The starting design is a 120-residue nanobody that sets its CDR3 against the strands of a DUF5640 domain-containing protein from Dyadobacter, while CDR2 and the framework hold an adjoining loop. The structures and binding effects described here all come from computation rather than experiment.

Target: MKVKYLLTMILALTIFAVAAKDLKTANDLIGTWKYTVSNVPPEYETGVMTFEEKDNKTTGYLGQQERMEMKELTVDQGKVTFKLDFQGGILTVTMTQDGDKLSGTIVSQDGEFPITAVKEPAK

Starting nanobody: EVQLLESGGGEVQPGGSLRLSCAASGFTISTSAMSWYRQAPGKQREWVSVIYSDGSTSYAESVKGRFTISRDNAKNTLYLQMSSLRAEDTAVYYCAKMYIGRHFIYPAYWGQGTLVTVKP

Here is the predicted structure of the unmutated complex.
């Protein structure tokens, strides 16, 4: 009886932990994402972006070392939009979140480039 | 004002060679990352090659060993030497001045393009 009850409790805790993990990753933008941009040199095809909560506000960054802050970041029902300010203009990035995936475009005055990202597992 | 003017396109037989040029003005090419892109009919524009300010280069896998990017800083001119040309190399070729940041690279200025046709 004790061993059977212990195994039943271990299984129940395992199921609960799996369910809680799935719930946490569903619409959760906060965390680290690996992004991919096509049609650029290979050394710039991938990178990291991070979304954090500061003062009840979501902030975002590109890179890990010497991070660049996203400007005018908005998040609305899975739509993520921000700007990157650089010499010569402004890039607007618009993405849609579907679970642990982001997909969208980088828009400038001269064209568009696709961008995708996949969320890294929580640590 | 940044201006880029490509030339050297034309018709060539399979296995042939062409050299494309891109005359730049309004900036010094040796201080910029410069790229070639191409756009085949009905396809998206695709990156071909880059030369960085330090002279290092990278190539799309489809052109490695056949294409060579170079520049002449005294003439402020970018080049693409194309060899062993194939039908799939048929496209309008564009010179681009790249914005290069720590985390991002982006084609900021384009030339008007020069057509390369490899006859089937």
């Amino acid at each position: 009886m004790k061993v059977k009850y212990l195994l039943t409790m271990i299984l129940a805790l395992t199921i609960f932990a799996v369910a809680a993990k799935d719930l946490k990753t569903a619409n959760d933008l906060i965390g680290t994402w690996k992004y991919t941009v096509s049609n650029v040199p290979p050394e710039y095809e991938t990178g990291v972006m991070t979304f954090e909560e500061k003062d009840n506000k979501t902030t975002g960054y590109l890179g890990q070392q010497e991070r660049m802050e996203m400007k005018e970041l908005t998040v609305d029902q899975g739509k993520v939009t921000f700007k990157l300010d650089f010499q010569g203009g402004i890039l607007t990035v618009t993405m849609t979140q579907d679970g642990d995936k982001l997909s969208g475009t980088i828009v400038s005055q001269d064209g568009e480039f696709p961008i995708t990202a996949v969320k890294e597992p929580a640590k | 004002e940044v201006q880029l003017l490509e030339s050297g396109g034309g018709e060539v037989q399979p296995g042939g060679s062409l050299r494309l040029s891109c005359a730049a003005s309004g900036f010094t090419i040796s201080t910029s990352a410069m790229s070639w892109y191409r756009q085949a009919p009905g396809k998206q524009r695709e990156w071909v090659s880059v030369i960085y300010s330090d002279g290092s280069t990278s190539y799309a896998e489809s052109v490695k060993g056949r294409f060579t990017i170079s520049r002449d800083n005294a003439k402020n001119t970018l080049y693409l030497q194309m060899s062993s040309l194939r039908a799939e190399d048929t496209a309008v070729y564009y010179c681009a001045k790249m914005y290069i940041g720590r985390h991002f690279i982006y084609p900021a200025y384009w030339g008007q393009g020069t057509l390369v046709t490899v006859k089937p």

Numbering is sequential along each chain, with no antibody scheme. Framework Y37 and R45 hydrogen-bond to target N39, W47 and V50 cover target P41, and CDR2's Y52 and S58 hydrogen-bond to target E43. In CDR3, F104 and Y106 lie on a hydrophobic patch around target L91, and R102 forms a salt bridge with target E66. Every substitution is in the binder, and each trial is compared with the parent, the best design so far.

Trial 1 combines V50W, H103Y and I105F, and is predicted to impair binding severely. The smaller V50 and I105 both rest on target P41, so crowding is plausible, but the variant has no reliable pose to check.

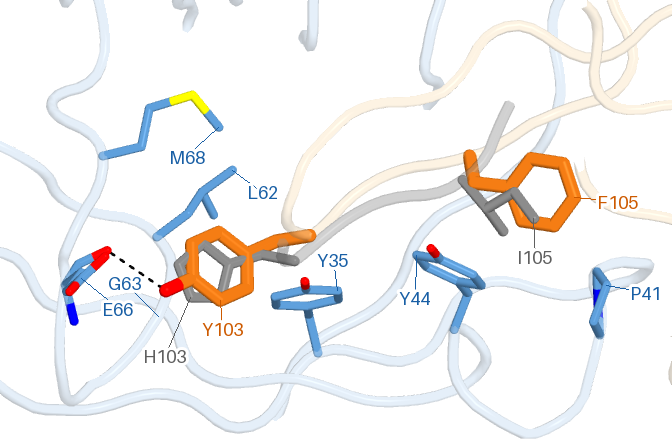
H103Y and I105F near target Y35, P41, Y44 and L62, with old side chains gray, new ones orange and target residues blue. Each close-up shows one of several predicted models, with close polar atoms joined by dashes; the text follows the consensus of the predictions, so the two can differ.

Trial 2, Y99A, leaves predicted binding about the same. Alanine gives up tyrosine's packing on target F86, suggesting that the ring adds little overall. The parent stays.

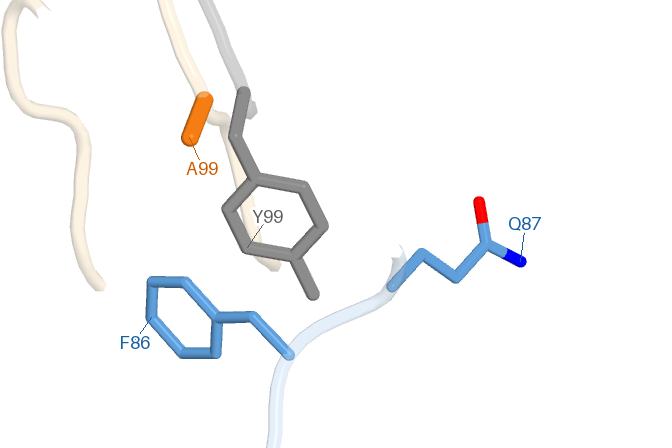
Y99A beside target F86 and Q87.

With F104I in trial 3, the modelled interface holds level, and the substitution is not kept. Phenylalanine touches target V37, L91 and I106, whereas isoleucine finds target L62 and F86, apparently an even trade of hydrophobic contacts.

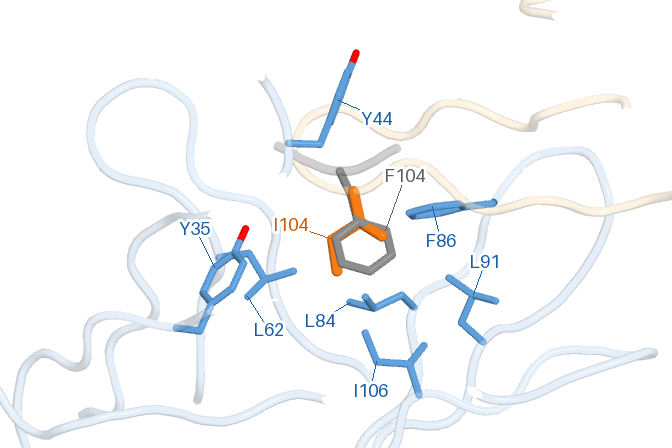
F104I among target L62, F86, L91 and I106.

Trial 4 brings Y99V, I105Y and P107W, and the modelled interface deteriorates sharply. Large rings replace compact residues that sat on target V40, P41, Y44 and F113. They may not fit, though the binder cannot be placed with confidence.

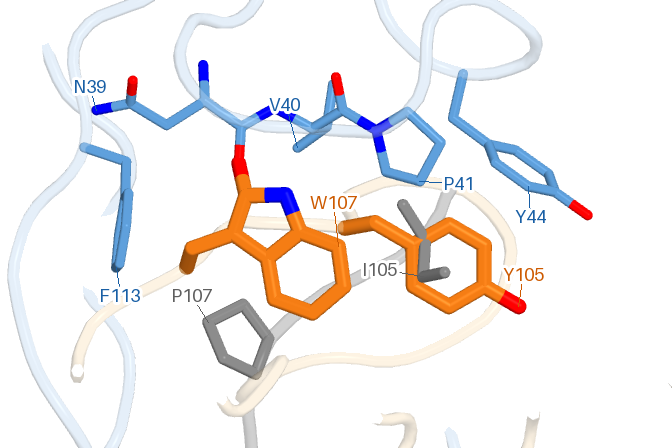
I105Y and P107W with target V40, P41, Y44 and F113.

In trial 5, Y52R, S58F and Y99A are predicted to impair binding greatly, leaving no dependable pose. Since Y99A alone is neutral, suspicion falls on replacing the two hydroxyl-bearing partners of target E43.

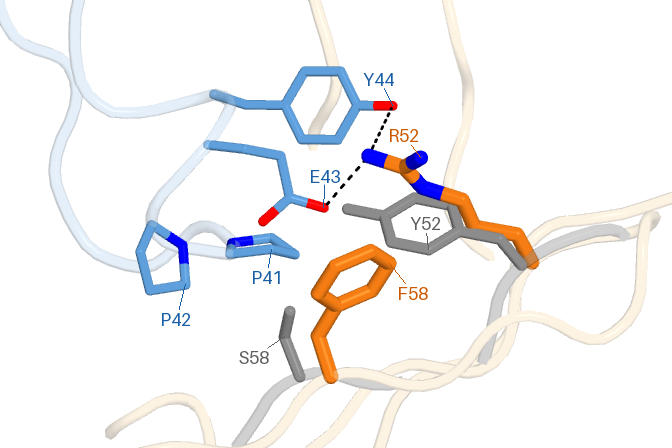
Y52R and S58F along target P41 to Y44.

Trial 6, Y106L, is predicted to improve binding. Leucine keeps tyrosine's contacts with target L91 and F113 and exchanges polar target S108 for F86, while binder F104 gains target Y35 and L84. The smaller side chain may let CDR3 settle further into the hydrophobic patch. This becomes the parent.

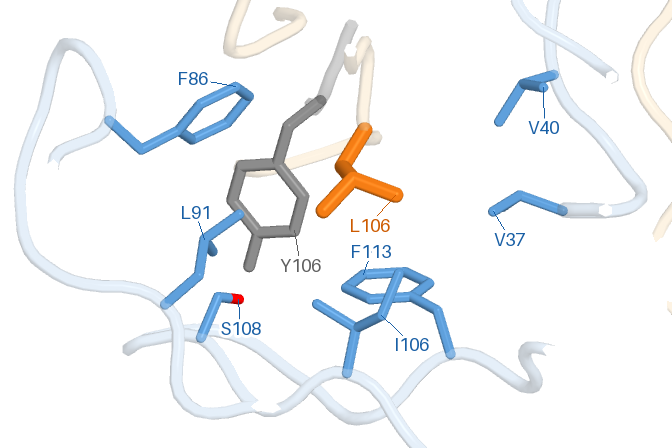
Y106L among target F86, L91, S108 and F113.

The modelled interface deteriorates in trial 7, with Y99Q, F104I and L106F. Glutamine still touches target F86, and F106 remains on the patch, but I104 loses target Y35, V37, L84 and I106. F104I was tolerated earlier, so either it costs more in this parent or its companions contribute.

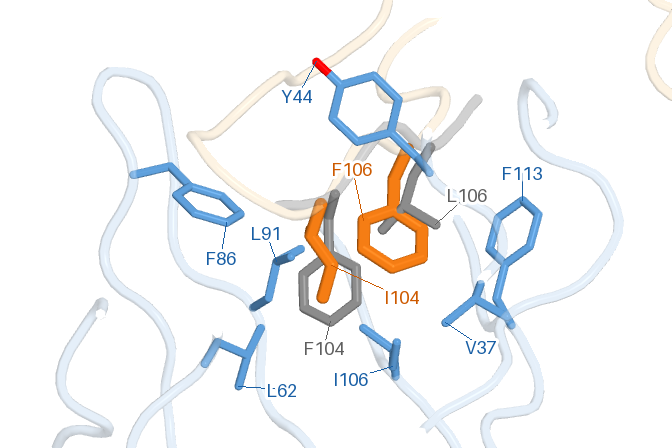
F104I and L106F with target L62, F86, L91 and F113.

Trial 8 makes V50S, Y52H and Y109F, together predicted to impair binding markedly. Serine only grazes target P41, which valine covered, and target E43 loses its hydrogen bonds from binder positions 52 and 58. New packing of F109 on target D110 apparently cannot compensate.

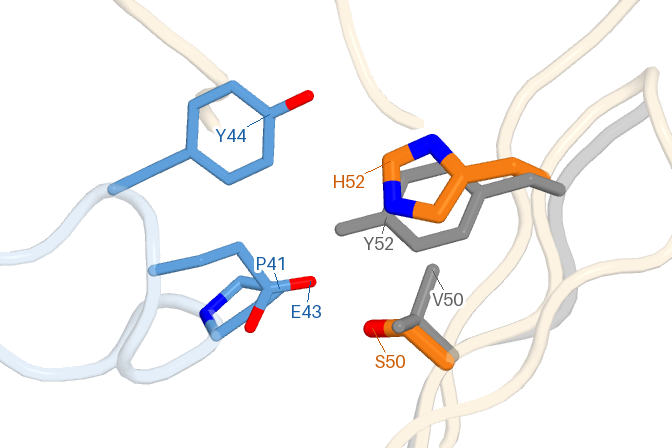
Y52H and V50S beside target P41, E43 and Y44.

In trial 9, Y99E, the modelled interface improves. Glutamate keeps the contact with target F86 and adds Q87, yet it lies near the like-charged target D110, and binder R102 loses its salt bridge. The contacts do not readily explain the gain. E99 is carried forward alongside L106.

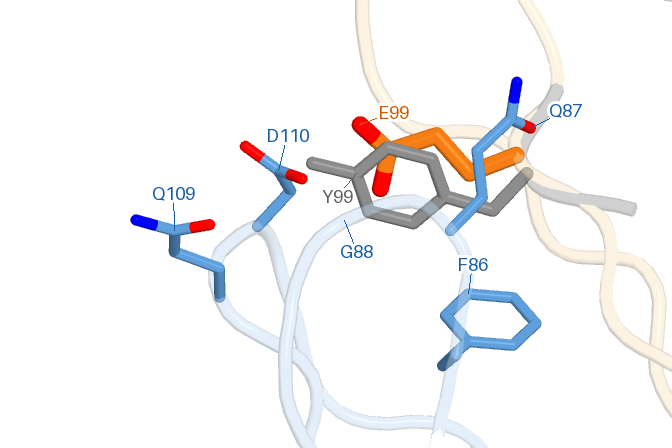
Y99E near target F86, Q87 and D110.

P107G, in trial 10, is predicted to impair binding severely. Proline lay against target F113, whereas glycine merely brushes target S108, and binder L106 also leaves F113. Proline probably supplies both a packing surface and the stiffness to position its neighbour.

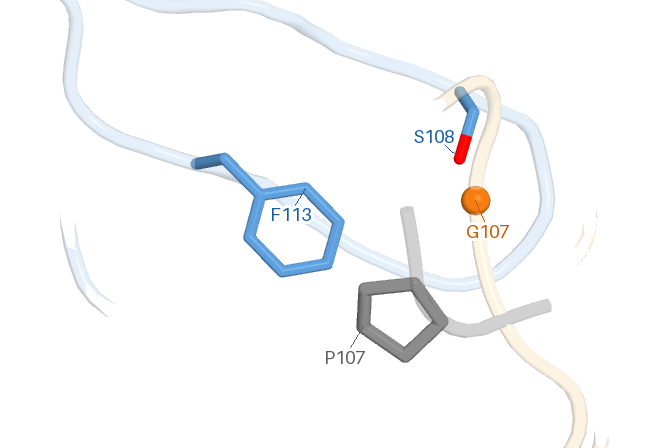
P107G near target S108 and F113, with the old binder superposed on the new pose.

Trial 11 introduces Y52P, and the modelled interface deteriorates badly. Proline cannot make tyrosine's hydrogen bond to target E43 and hardly reaches either E43 or Y44. Binder I100 also comes off target Y44, so the disturbance seems to spread to CDR3.

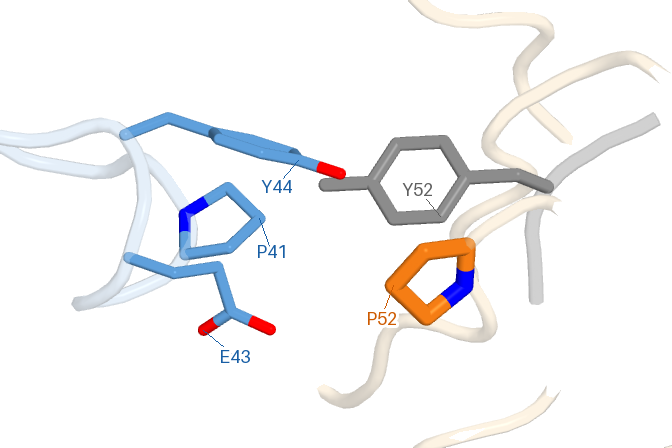
Y52P beside target P41, E43 and Y44.

Trial 12, E99L, is predicted to impair binding. Leucine retains target F86 but not Q87. Taken with the neutral alanine and the favourable glutamate, this suggests that hydrophobic contact with target F86 is not what matters most here.

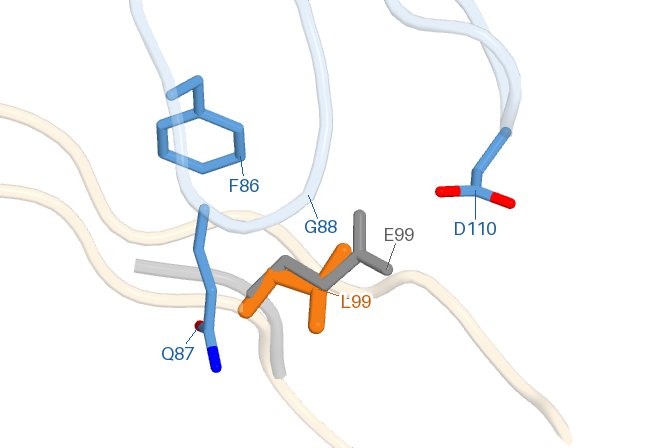
E99L near target F86, Q87 and D110.

With V50L, M98E and H103L in trial 13, the modelled interface deteriorates steeply. In the parent, V50 meets target P41, M98 skims it, and H103 lies on target L62 and M68. A charge at 98 could be costly to bury, but without a trustworthy pose the cause stays open.

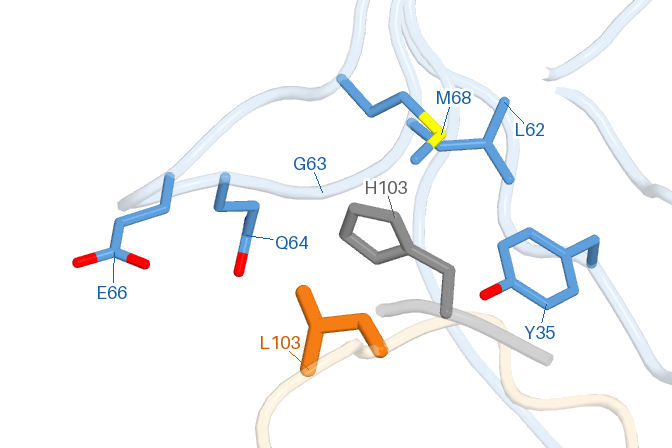
H103L among target Y35, L62 and M68.

Trial 14 combines S58W, H103R and I105V, and is predicted to impair binding greatly. The old residues engaged target E43, L62 and M68, and P41 and Y44, respectively. Several parts of the interface change at once, and the resulting pose is too uncertain to interpret.

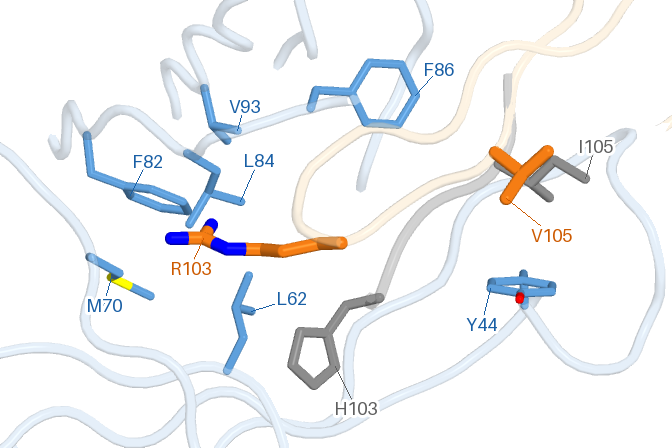
H103R and I105V near target Y44, L62 and F86, with the variant superposed on the parent's pose.

In trial 15, I100V, H103F and A108S are predicted to improve binding. Valine preserves the packing on target Y44 and the backbone hydrogen bond to target Q87, and serine stays against target D110. Phenylalanine gives up histidine's hydrogen bond to the target L62 backbone, keeps the main-chain bond to target Y35, and covers target G63 as well as L62 and M68. A larger nonpolar ring may suit that surface, although no variant isolates it. All three pass into the parent.

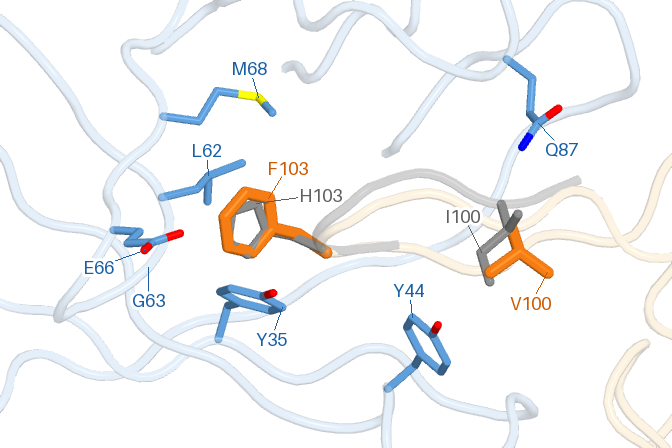
H103F and I100V with target Y35, Y44, L62, M68 and Q87.

Trial 16 makes Y52F, S58I and S108N, and the modelled interface deteriorates. Contacts with target P42 and D110 survive, but both hydrogen bonds to target E43 vanish with the hydroxyls. Leaving that carboxylate with nonpolar neighbours is the likeliest cost.

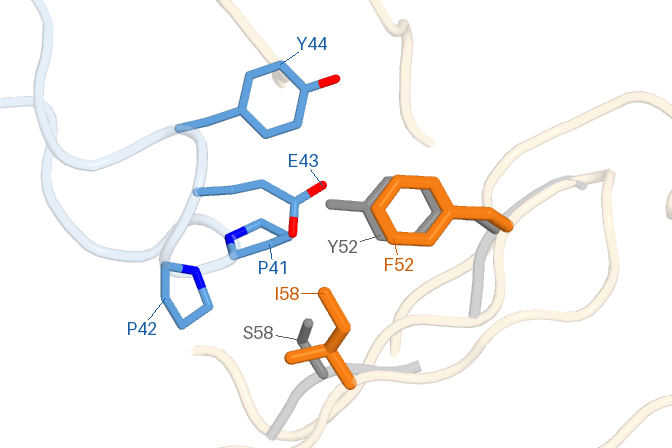
Y52F and S58I along target P41 to Y44.

F104L, in trial 17, makes little difference to predicted binding and is not adopted. Of phenylalanine's broad packing, leucine retains only target Y35. Binder R102 regains its salt bridge to target E66, which might compensate, but the contacts alone would suggest a loss.

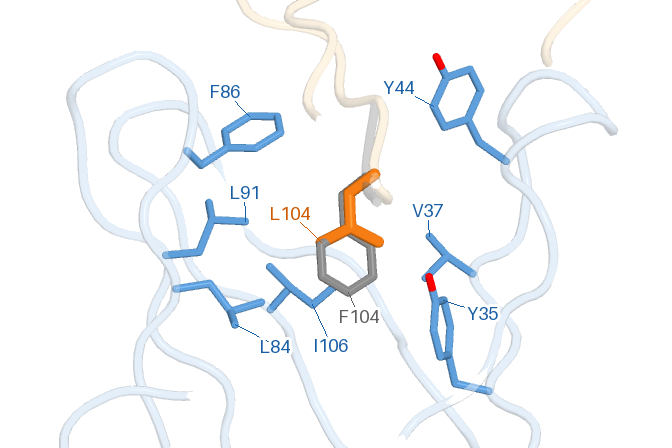
F104L among target Y35, V37, L84, L91 and I106.

Trial 18, G101V, is predicted to impair binding severely. Valine presses on target F86, which glycine scarcely reached, but binder V100 loses its backbone bond to target Q87, F104 leaves target L91, and I105 leaves target V40. The loop probably needs glycine's small size or backbone freedom.

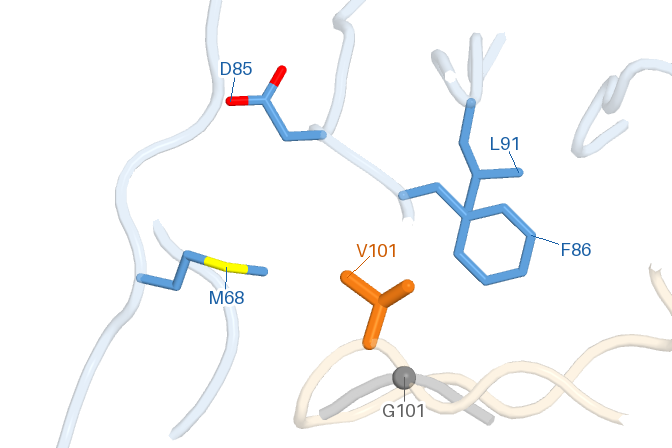
G101V near target M68, F86 and L91.

The best design is the one from trial 15. It carries Y99E, I100V, H103F, Y106L and A108S, has a confidently modelled interface, and is predicted to bind far better than the start.

Final nanobody: EVQLLESGGGEVQPGGSLRLSCAASGFTISTSAMSWYRQAPGKQREWVSVIYSDGSTSYAESVKGRFTISRDNAKNTLYLQMSSLRAEDTAVYYCAKMEVGRFFILPSYWGQGTLVTVKP

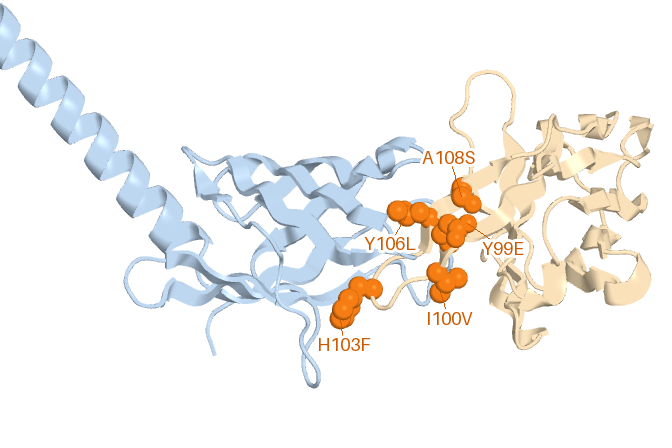
The final complex, with the target pale blue, the binder pale orange and side chains that differ from the start as orange spheres.

The predictions favour a binder that holds two neighbouring surfaces. On the target loop from N39 to Y44, binder Y37, R45 and W47 provide contacts that no trial alters, V50 and I105 supply compact hydrophobic packing, and Y52 and S58 offer hydroxyls to target E43. Every variant replacing Y52 fares worse, while positions 50, 58 and 105 change only in combinations, so their preferences are less certain.

On the target's strands, the models favour a hydrophobic CDR3, with leucine over tyrosine at 106 and, as part of a combination, phenylalanine at 103. Position 104 accepts phenylalanine, isoleucine or leucine in the parents where each is tried alone, and glutamate does best at 99 despite the nearby target D110. The predictions argue against removing the polar partners of target E43, adding bulk at several snug positions together, or replacing binder G101 and P107, which appear to shape the loop that presents these contacts.